# Changes to a minibinder against a CPCC domain protein

The target is a cysteine-rich CPCC domain-containing protein from Bacteroidota.

Target sequence: MIIETINTWNGEKFELVISSDGFCFCPVCGEKSNNKEWRPYDKTGLPSYDICSCGFEYGFDDSGVPPYENSWNNYRQKWLNNEIDQYFGKRKTKEEKIDQLKNIGL

Starting binder sequence: SLEEETERLLARLAEIYERTESPTLKEIAAHNYSDVMAAYARKSDDYLRSYIAVMGGNLEEMLEEQARKHEEKERERERRRRSGEGDGQ

Predicted structure:
């Protein structure tokens, strides 16, 4: 597991978790990406404007301005409690979601 | 210059906001305007260059793609809710 630190344009910083084989995990739900070059935010903090399977839209649901962590945490709690639907893929039980969050150390 | 490119970018974002009848595209244009303006006010050259490199050549097309993805997400969530998947978590 590799930690990649992003130092944003407004002086904030946050960490992205990268798998040992080079794929970034969603910082909200811990889902492994399918493209080694993909990041939810670039090295300056510019959001990708992509949407995770959990439904989090980078650049929309995070207000686009760092710090992002409160937005991630708020969405994660709603997602864990089934207040927000999966955007795609099979629905997950709360236990499955809790297990997936271990990918990002939660 | 970067300043001139950024000011043109902000003008383009504002024009898209005013012209579109799509509530989703208005919201996306406003979000992008706010981000670029904040970065510009802080003289965040690297962010502005990255934004221009990704968005600047195809700004309206890129924002329309964001709008389509957002709207498709909301439609898929509604489909899943109606099919009874809402209680399946």
């Amino acid at each position: 597991m590799i930690i990649e630190t992003i130092n944003t344009w407004n002086g904030e910083k946050f960490e992205l978790v990268i798998s040992s084989d080079g794929f970034c995990f969603c910082p909200v739900c811990g889902e492994k990406s399918n493209n080694k070059e993909w990041r939810p935010y670039d090295k300056t903090g510019l959001p990708s404007y992509d949407i995770c399977s959990c439904g989090f839209e980078y650049g929309f649901d995070d207000s686009g301005v760092p710090p992002y962590e409160n937005s991630w945490n708020n969405y994660r709690q709603k997602w864990l409690n089934n207040e927000i639907d999966q955007y795609f893929g099979k629905r997950k039980t709360k236990e499955e979601k809790i297990d997936q969050l271990k990918n990002i150390g939660l | 210059s970067l300043e001139e490119e950024t000011e043109r970018l902000l003008a383009r974002l504002a024009e898209i906001y005013e012209r579109t009848e799509s509530p989703t595209l208005k919201e996306i244009a406003a979000h992008n305007y706010s981000d670029v303006m904040a970065a510009y006010a802080r003289k965040s050259d690297d962010y502005l260059r990255s934004y221009i490199a990704v968005m600047g050549g195809n700004l309206e097309e890129m924002l329309e793609e964001q709008a389509r993805k957002h709207e498709e997400k909301e439609r898929e969530r509604e489909r899943r809710r109606r099919s009874g998947e809402g209680d399946g978590q």

None of these binders has been made or tested, so every structure and outcome here is a prediction.

## Trial 1: E72V

E72V, in the binder's helix 4, leaves the ranking essentially unchanged. The glutamate only grazes target Y87, and the valine does the same. With so little contact, there seems to be little to gain from trading a charge for a hydrophobic group. The starting design remains the current lead.

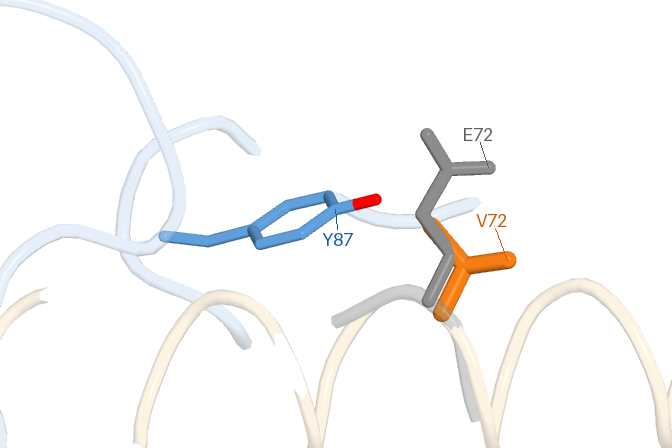
E72V beside target Y87, with the old side chain in gray, the new one in orange and the target in blue. In every panel, a dashed line is a polar contact in that particular model; the text follows the consensus of the predictions, so the two can differ.

## Trial 2: A39N

A39N, in helix 2, makes a far poorer predicted binder and is dropped. Binder A39 rests against target W9, whereas the asparagine variant cannot be placed reliably on the target. A methyl group suits close packing against a tryptophan ring, and a larger, polar amide may not fit the same space.

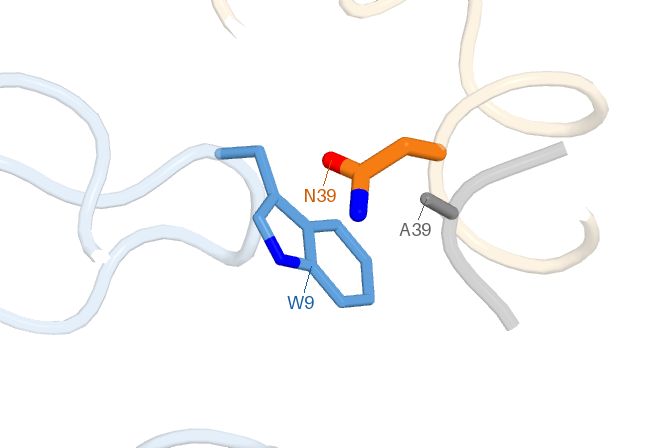
The A39N change next to target W9.

## Trial 3: N32I

With N32I, also in helix 2, the design ranks lower. Binder N32 forms a hydrogen bond with target Y49, which the branched hydrocarbon side chain of isoleucine cannot do. The variant has no dependable binding geometry, so it is unclear whether shape or lost polarity matters more. N32 stays.

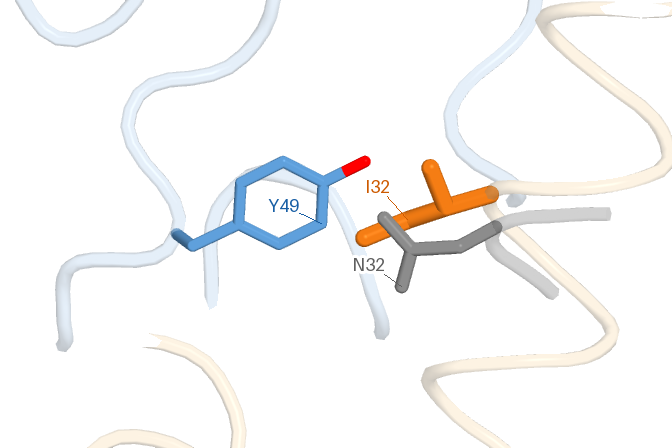
The N32I change next to target Y49.

## Trial 4: N32M and E85Q

Together, N32M and E85Q are expected to hurt binding. In the current lead, N32 hydrogen-bonds to target Y49, while E85, near the end of helix 4, lies against target R91 and forms a salt bridge with it. Methionine removes the amide at one site and glutamine removes the charge at the other. The resulting complex is too uncertain to read, and neither change can be blamed alone. Both are discarded.

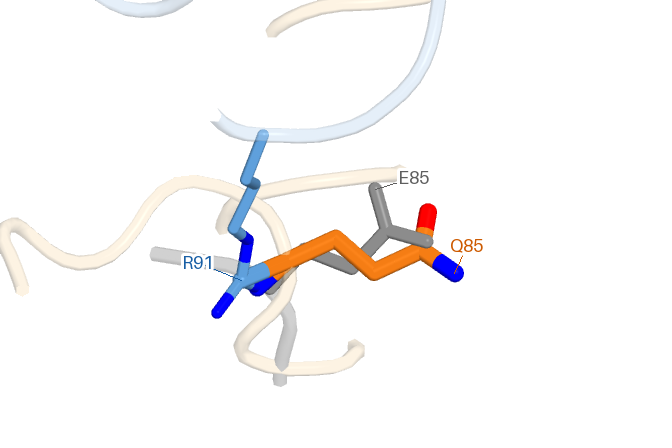
The E85Q change beside target R91.

## Trial 5: N32Y

N32Y ranks lower than the current lead. Tyrosine could in principle replace the asparagine's hydrogen bond to target Y49 or stack against that ring, but no trustworthy pose emerges to support either idea. Its much longer side chain may be hard to accommodate here. The change is not kept.

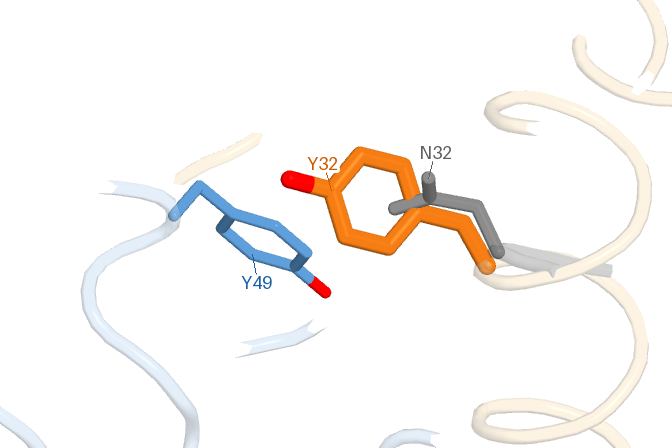
N32Y near target Y49, with the variant laid onto the earlier design's pose.

## Trial 6: Y47F

Y47F, in helix 3, is predicted to be tolerated, with no real shift in rank. Binder Y47 packs against target W9 and L46. Phenylalanine keeps those contacts and adds target T44, while binder H31 gains contact with target G64. The hydroxyl therefore appears dispensable, but the added packing brings no clear benefit, and the current lead keeps Y47.

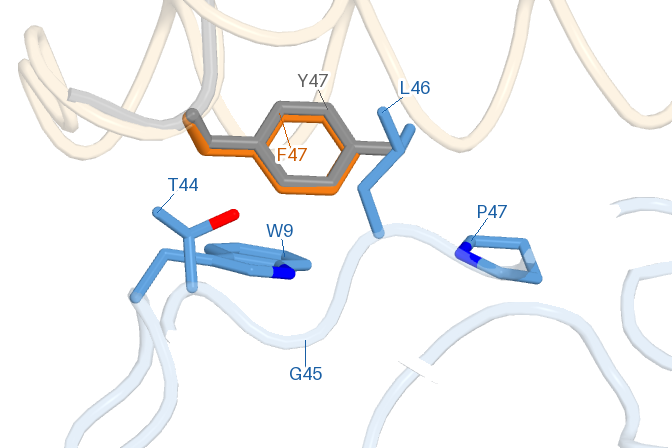
Y47F among target W9, T44, G45, L46 and P47.

## Trial 7: Y47N

The Y47N variant ranks about level with the current lead. The binder adopts a different pose, however, in which N47 touches target P67 instead of W9 and L46. The similar rank thus belongs to another arrangement and does not show that asparagine can do the aromatic ring's job in the original one. Y47 is retained.

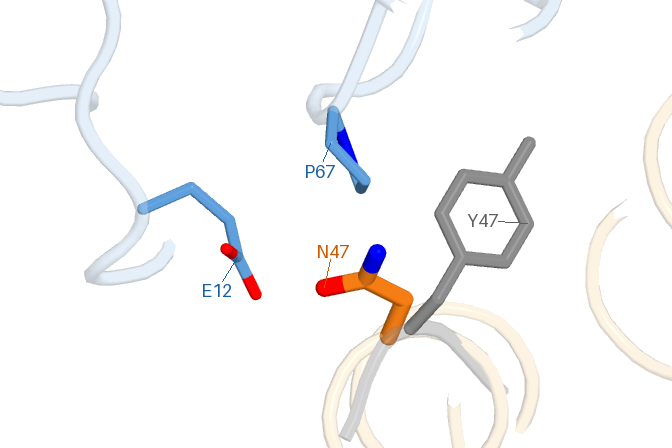
Y47N with target E12 and P67, with the old binder laid onto the new pose.

## Trial 8: Q66L

With Q66L, in helix 4, the modelled interface improves greatly. Both glutamine and leucine lie against target Y49, but leucine offers the ring a wholly nonpolar surface. That probably gives better hydrophobic packing without the cost of shielding an amide from water.

Elsewhere, binder H31 gains contact with target G64 and binder Y47 with target T44. The salt bridge between binder K69 and target D50 disappears, apparently an affordable loss. The Q66L design becomes the current lead.

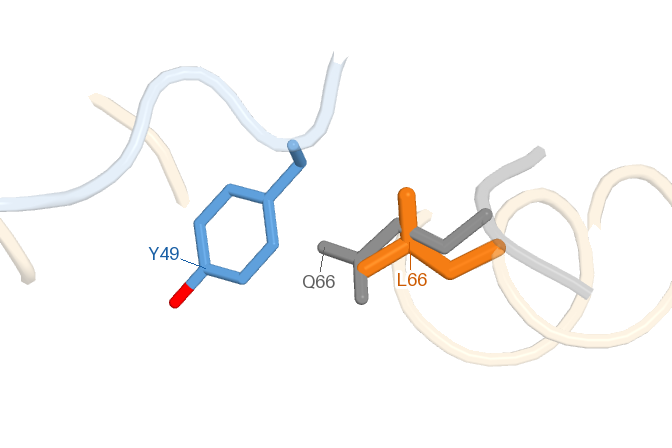
The Q66L change beside target Y49.

## Trial 9: R77G

R77G, in helix 4, is predicted to be severely damaging. In the current lead, R77 hydrogen-bonds to target Y75 and to the backbone of target C54 and D85. Glycine has no side chain to span that distance and makes no lasting contact. It may also loosen the helix.

The effects reach other helices too. Binder H31 picks up contact with target S63 but loses its hydrogen bond to the target G59 backbone. Binder Y47 leaves target T44, and binder S50 loses its bond to target D42. R77 stays.

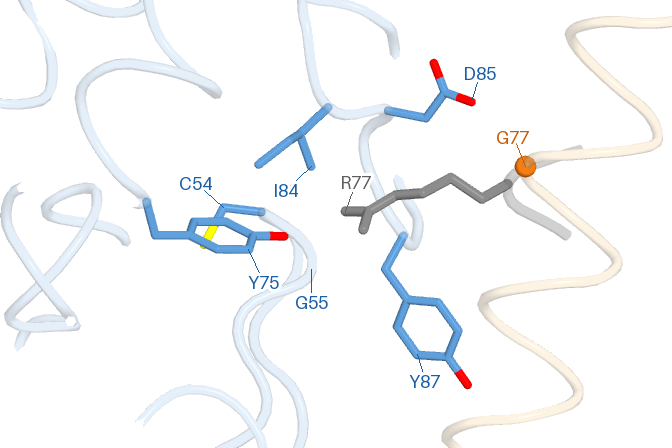
R77G with target C54, G55, Y75, I84, D85 and Y87.

## Trial 10: Y47E

Y47E ranks far lower and is set aside. The binder's tyrosine covers target W9, T44 and L46, and with glutamate in its place no convincing complex is found. Since phenylalanine is tolerated, as is asparagine in another pose, loss of the ring may not be the whole cause. A negative charge beside this largely nonpolar patch is a plausible problem, although those earlier variants also lack Q66L.

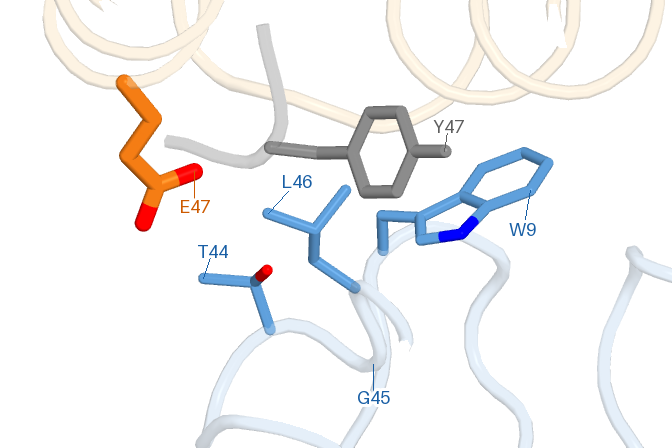
Y47E near target W9, T44, G45 and L46, with the variant laid onto the earlier design's pose.

## Trial 11: M55I

After M55I, in helix 3, the modelled interface deteriorates sharply. Binder M55 only brushes target Y49, and isoleucine makes no consistent contact with the target. Hydrogen bonds from binder H31 to the target G59 backbone and from binder S50 to target D42 also vanish.

The small direct contact does not explain so large an effect. Replacing flexible methionine with a β-branched residue may disturb how the binder's own helices fit together. The current lead keeps M55.

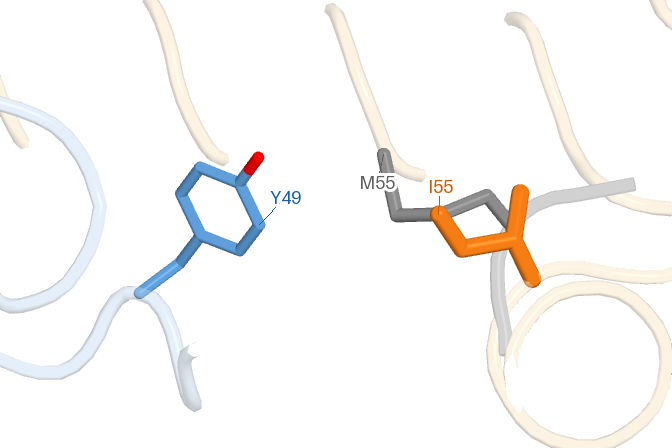
The M55I change near target Y49.

## Trial 12: N32H

N32H gives a better predicted binder. Where asparagine forms a hydrogen bond with target Y49, histidine packs against it, so that bond is evidently not required.

Isoleucine and tyrosine both rank lower at this position, as does methionine when paired with E85Q. One reading is that the site suits a compact, polar side chain, with histidine adding a flat ring for packing without tyrosine's length. Only histidine is tried alongside L66, however, which may also matter. N32H joins Q66L in the current lead.

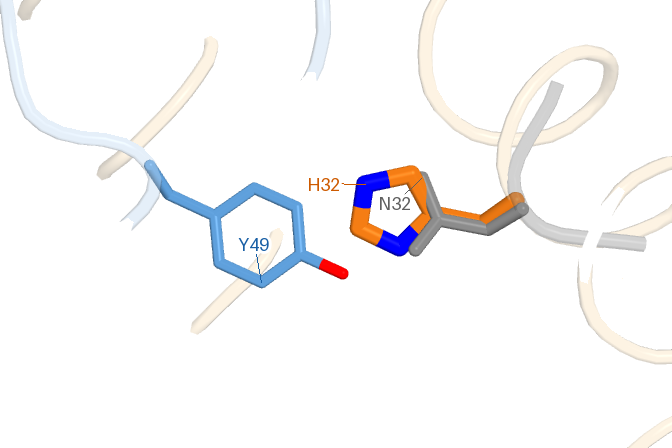
The N32H change next to target Y49.

## Trial 13: S50A

S50A, in helix 3, makes no appreciable difference to the ranking. In this lead the serine has only glancing contact with target D42, T44 and L46, and alanine sits much the same way. The hydrogen bond to target D42 seen in earlier designs is already absent, which may be why removing the hydroxyl costs so little. The change is not carried forward.

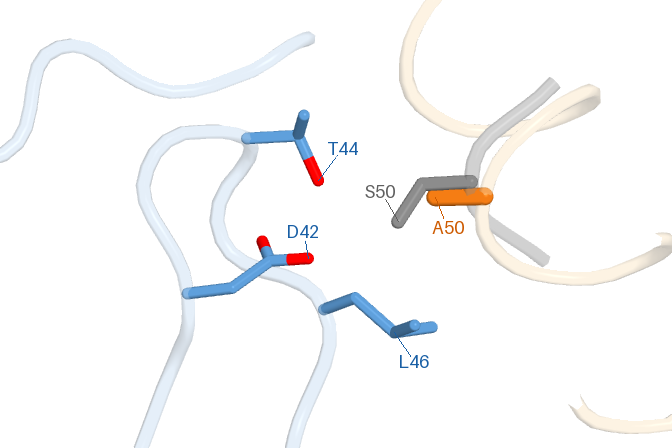
S50A near target D42, T44 and L46.

## Trial 14: D46Y

D46Y, in helix 3, is expected to hurt binding badly. Binder D46 scarcely reaches target T44, and the placement of the tyrosine variant is uncertain, so the contacts leave the result unexplained. A bulky ring might crowd the edge of the interface, or the aspartate might help stabilize the start of its helix. D46 is retained.

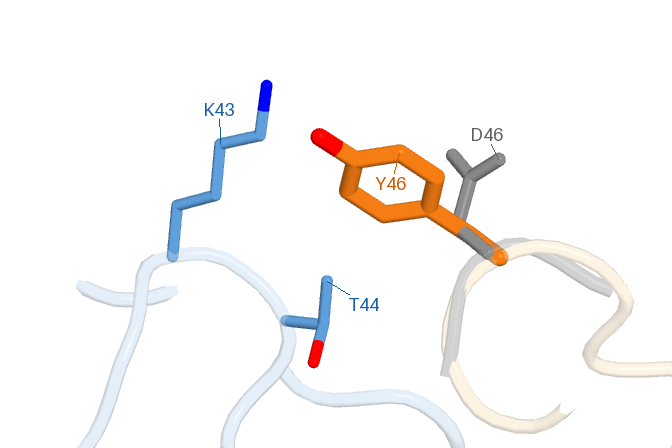
D46Y near target K43 and T44, with the variant laid onto the earlier design's pose.

## Trial 15: S44A and M62F

The combination of S44A and M62F is predicted to be advantageous. In the loop between binder helices 2 and 3, A44 stays against target W9 but gives up the serine's hydrogen bond to that residue's backbone. In helix 4, M62 has no persistent target contact, whereas F62 reaches target Y49. Binder V54 now meets that tyrosine as well.

A fuller hydrophobic enclosure of target Y49 is a reasonable explanation, but neither change is tried alone, so the credit belongs to the pair. Both enter the current lead.

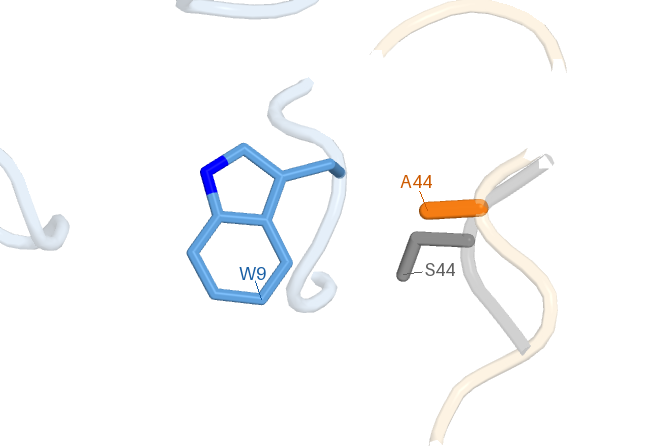
The S44A change beside target W9.

## Trial 16: V54I and R77P

With V54I in helix 3 and R77P in helix 4, the design ranks far lower. In the current lead, V54 sits against target L46 and Y49, and R77 hydrogen-bonds to target Y75 and the target D85 backbone. The variant yields no reliable pose.

Proline cannot supply arginine's hydrogen bonds and tends to break helices, which would fit the result with R77G. The larger isoleucine might also crowd its neighbours, and this trial cannot separate the two effects. Neither change is kept.

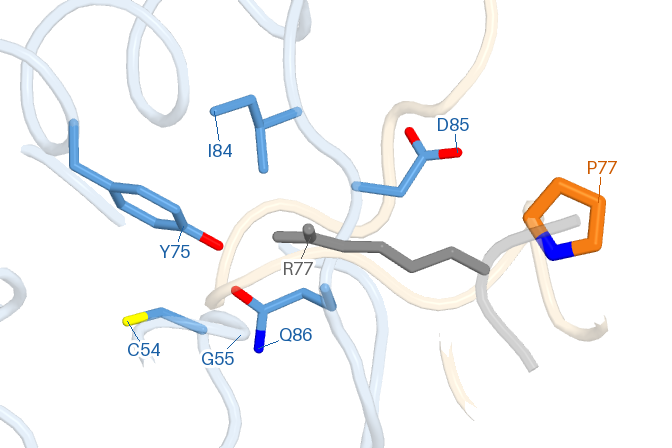
R77P near target C54, G55, Y75, I84, D85 and Q86, with the variant laid onto the earlier design's pose.

## The final design

The best design overall comes from trial 15. It carries N32H, S44A, M62F and Q66L, ranks far higher than the starting binder and has a confidently predicted interface.

Final binder sequence: SLEEETERLLARLAEIYERTESPTLKEIAAHHYSDVMAAYARKADDYLRSYIAVMGGNLEEFLEELARKHEEKERERERRRRSGEGDGQ

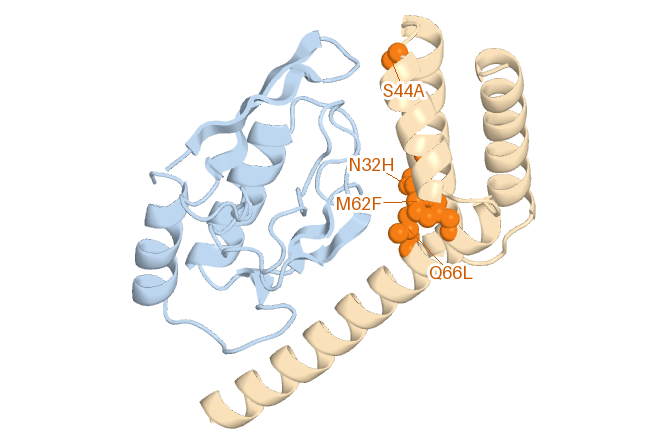
The whole final complex, with the target in pale blue, the binder in pale orange and the side chains that differ from the start as orange spheres.

## What this target wants from a binder

The predictions favor surrounding target Y49 with side chains that pack against it. Leucine at binder position 66 gives the clearest gain, and V54 and F62 add further nonpolar surface. Position 32 seems more selective, doing best with a compact, polar histidine.

Around target W9 and L46, the favored design places small alanines at binder positions 38, 39 and 44 and an aromatic ring at 47, where tyrosine and phenylalanine serve about equally. Binder R42 and Y51 also contact this patch, though neither is varied.

Farther along helix 4, the predictions favor arginine at position 77, which reaches target Y75 and the target backbone. In the final model, binder K73 also forms salt bridges with target E57 and D61, H70 contacts target E57 and F60, and R80 bonds to the backbone of target Y87 and G89. No trial probes those three binder positions.

The predictions argue against asparagine at binder position 39, isoleucine or tyrosine at 32, glutamate at 47, and glycine or probably proline at 77. They also favor keeping D46 and M55, which show that a residue with little target contact is not necessarily free to change.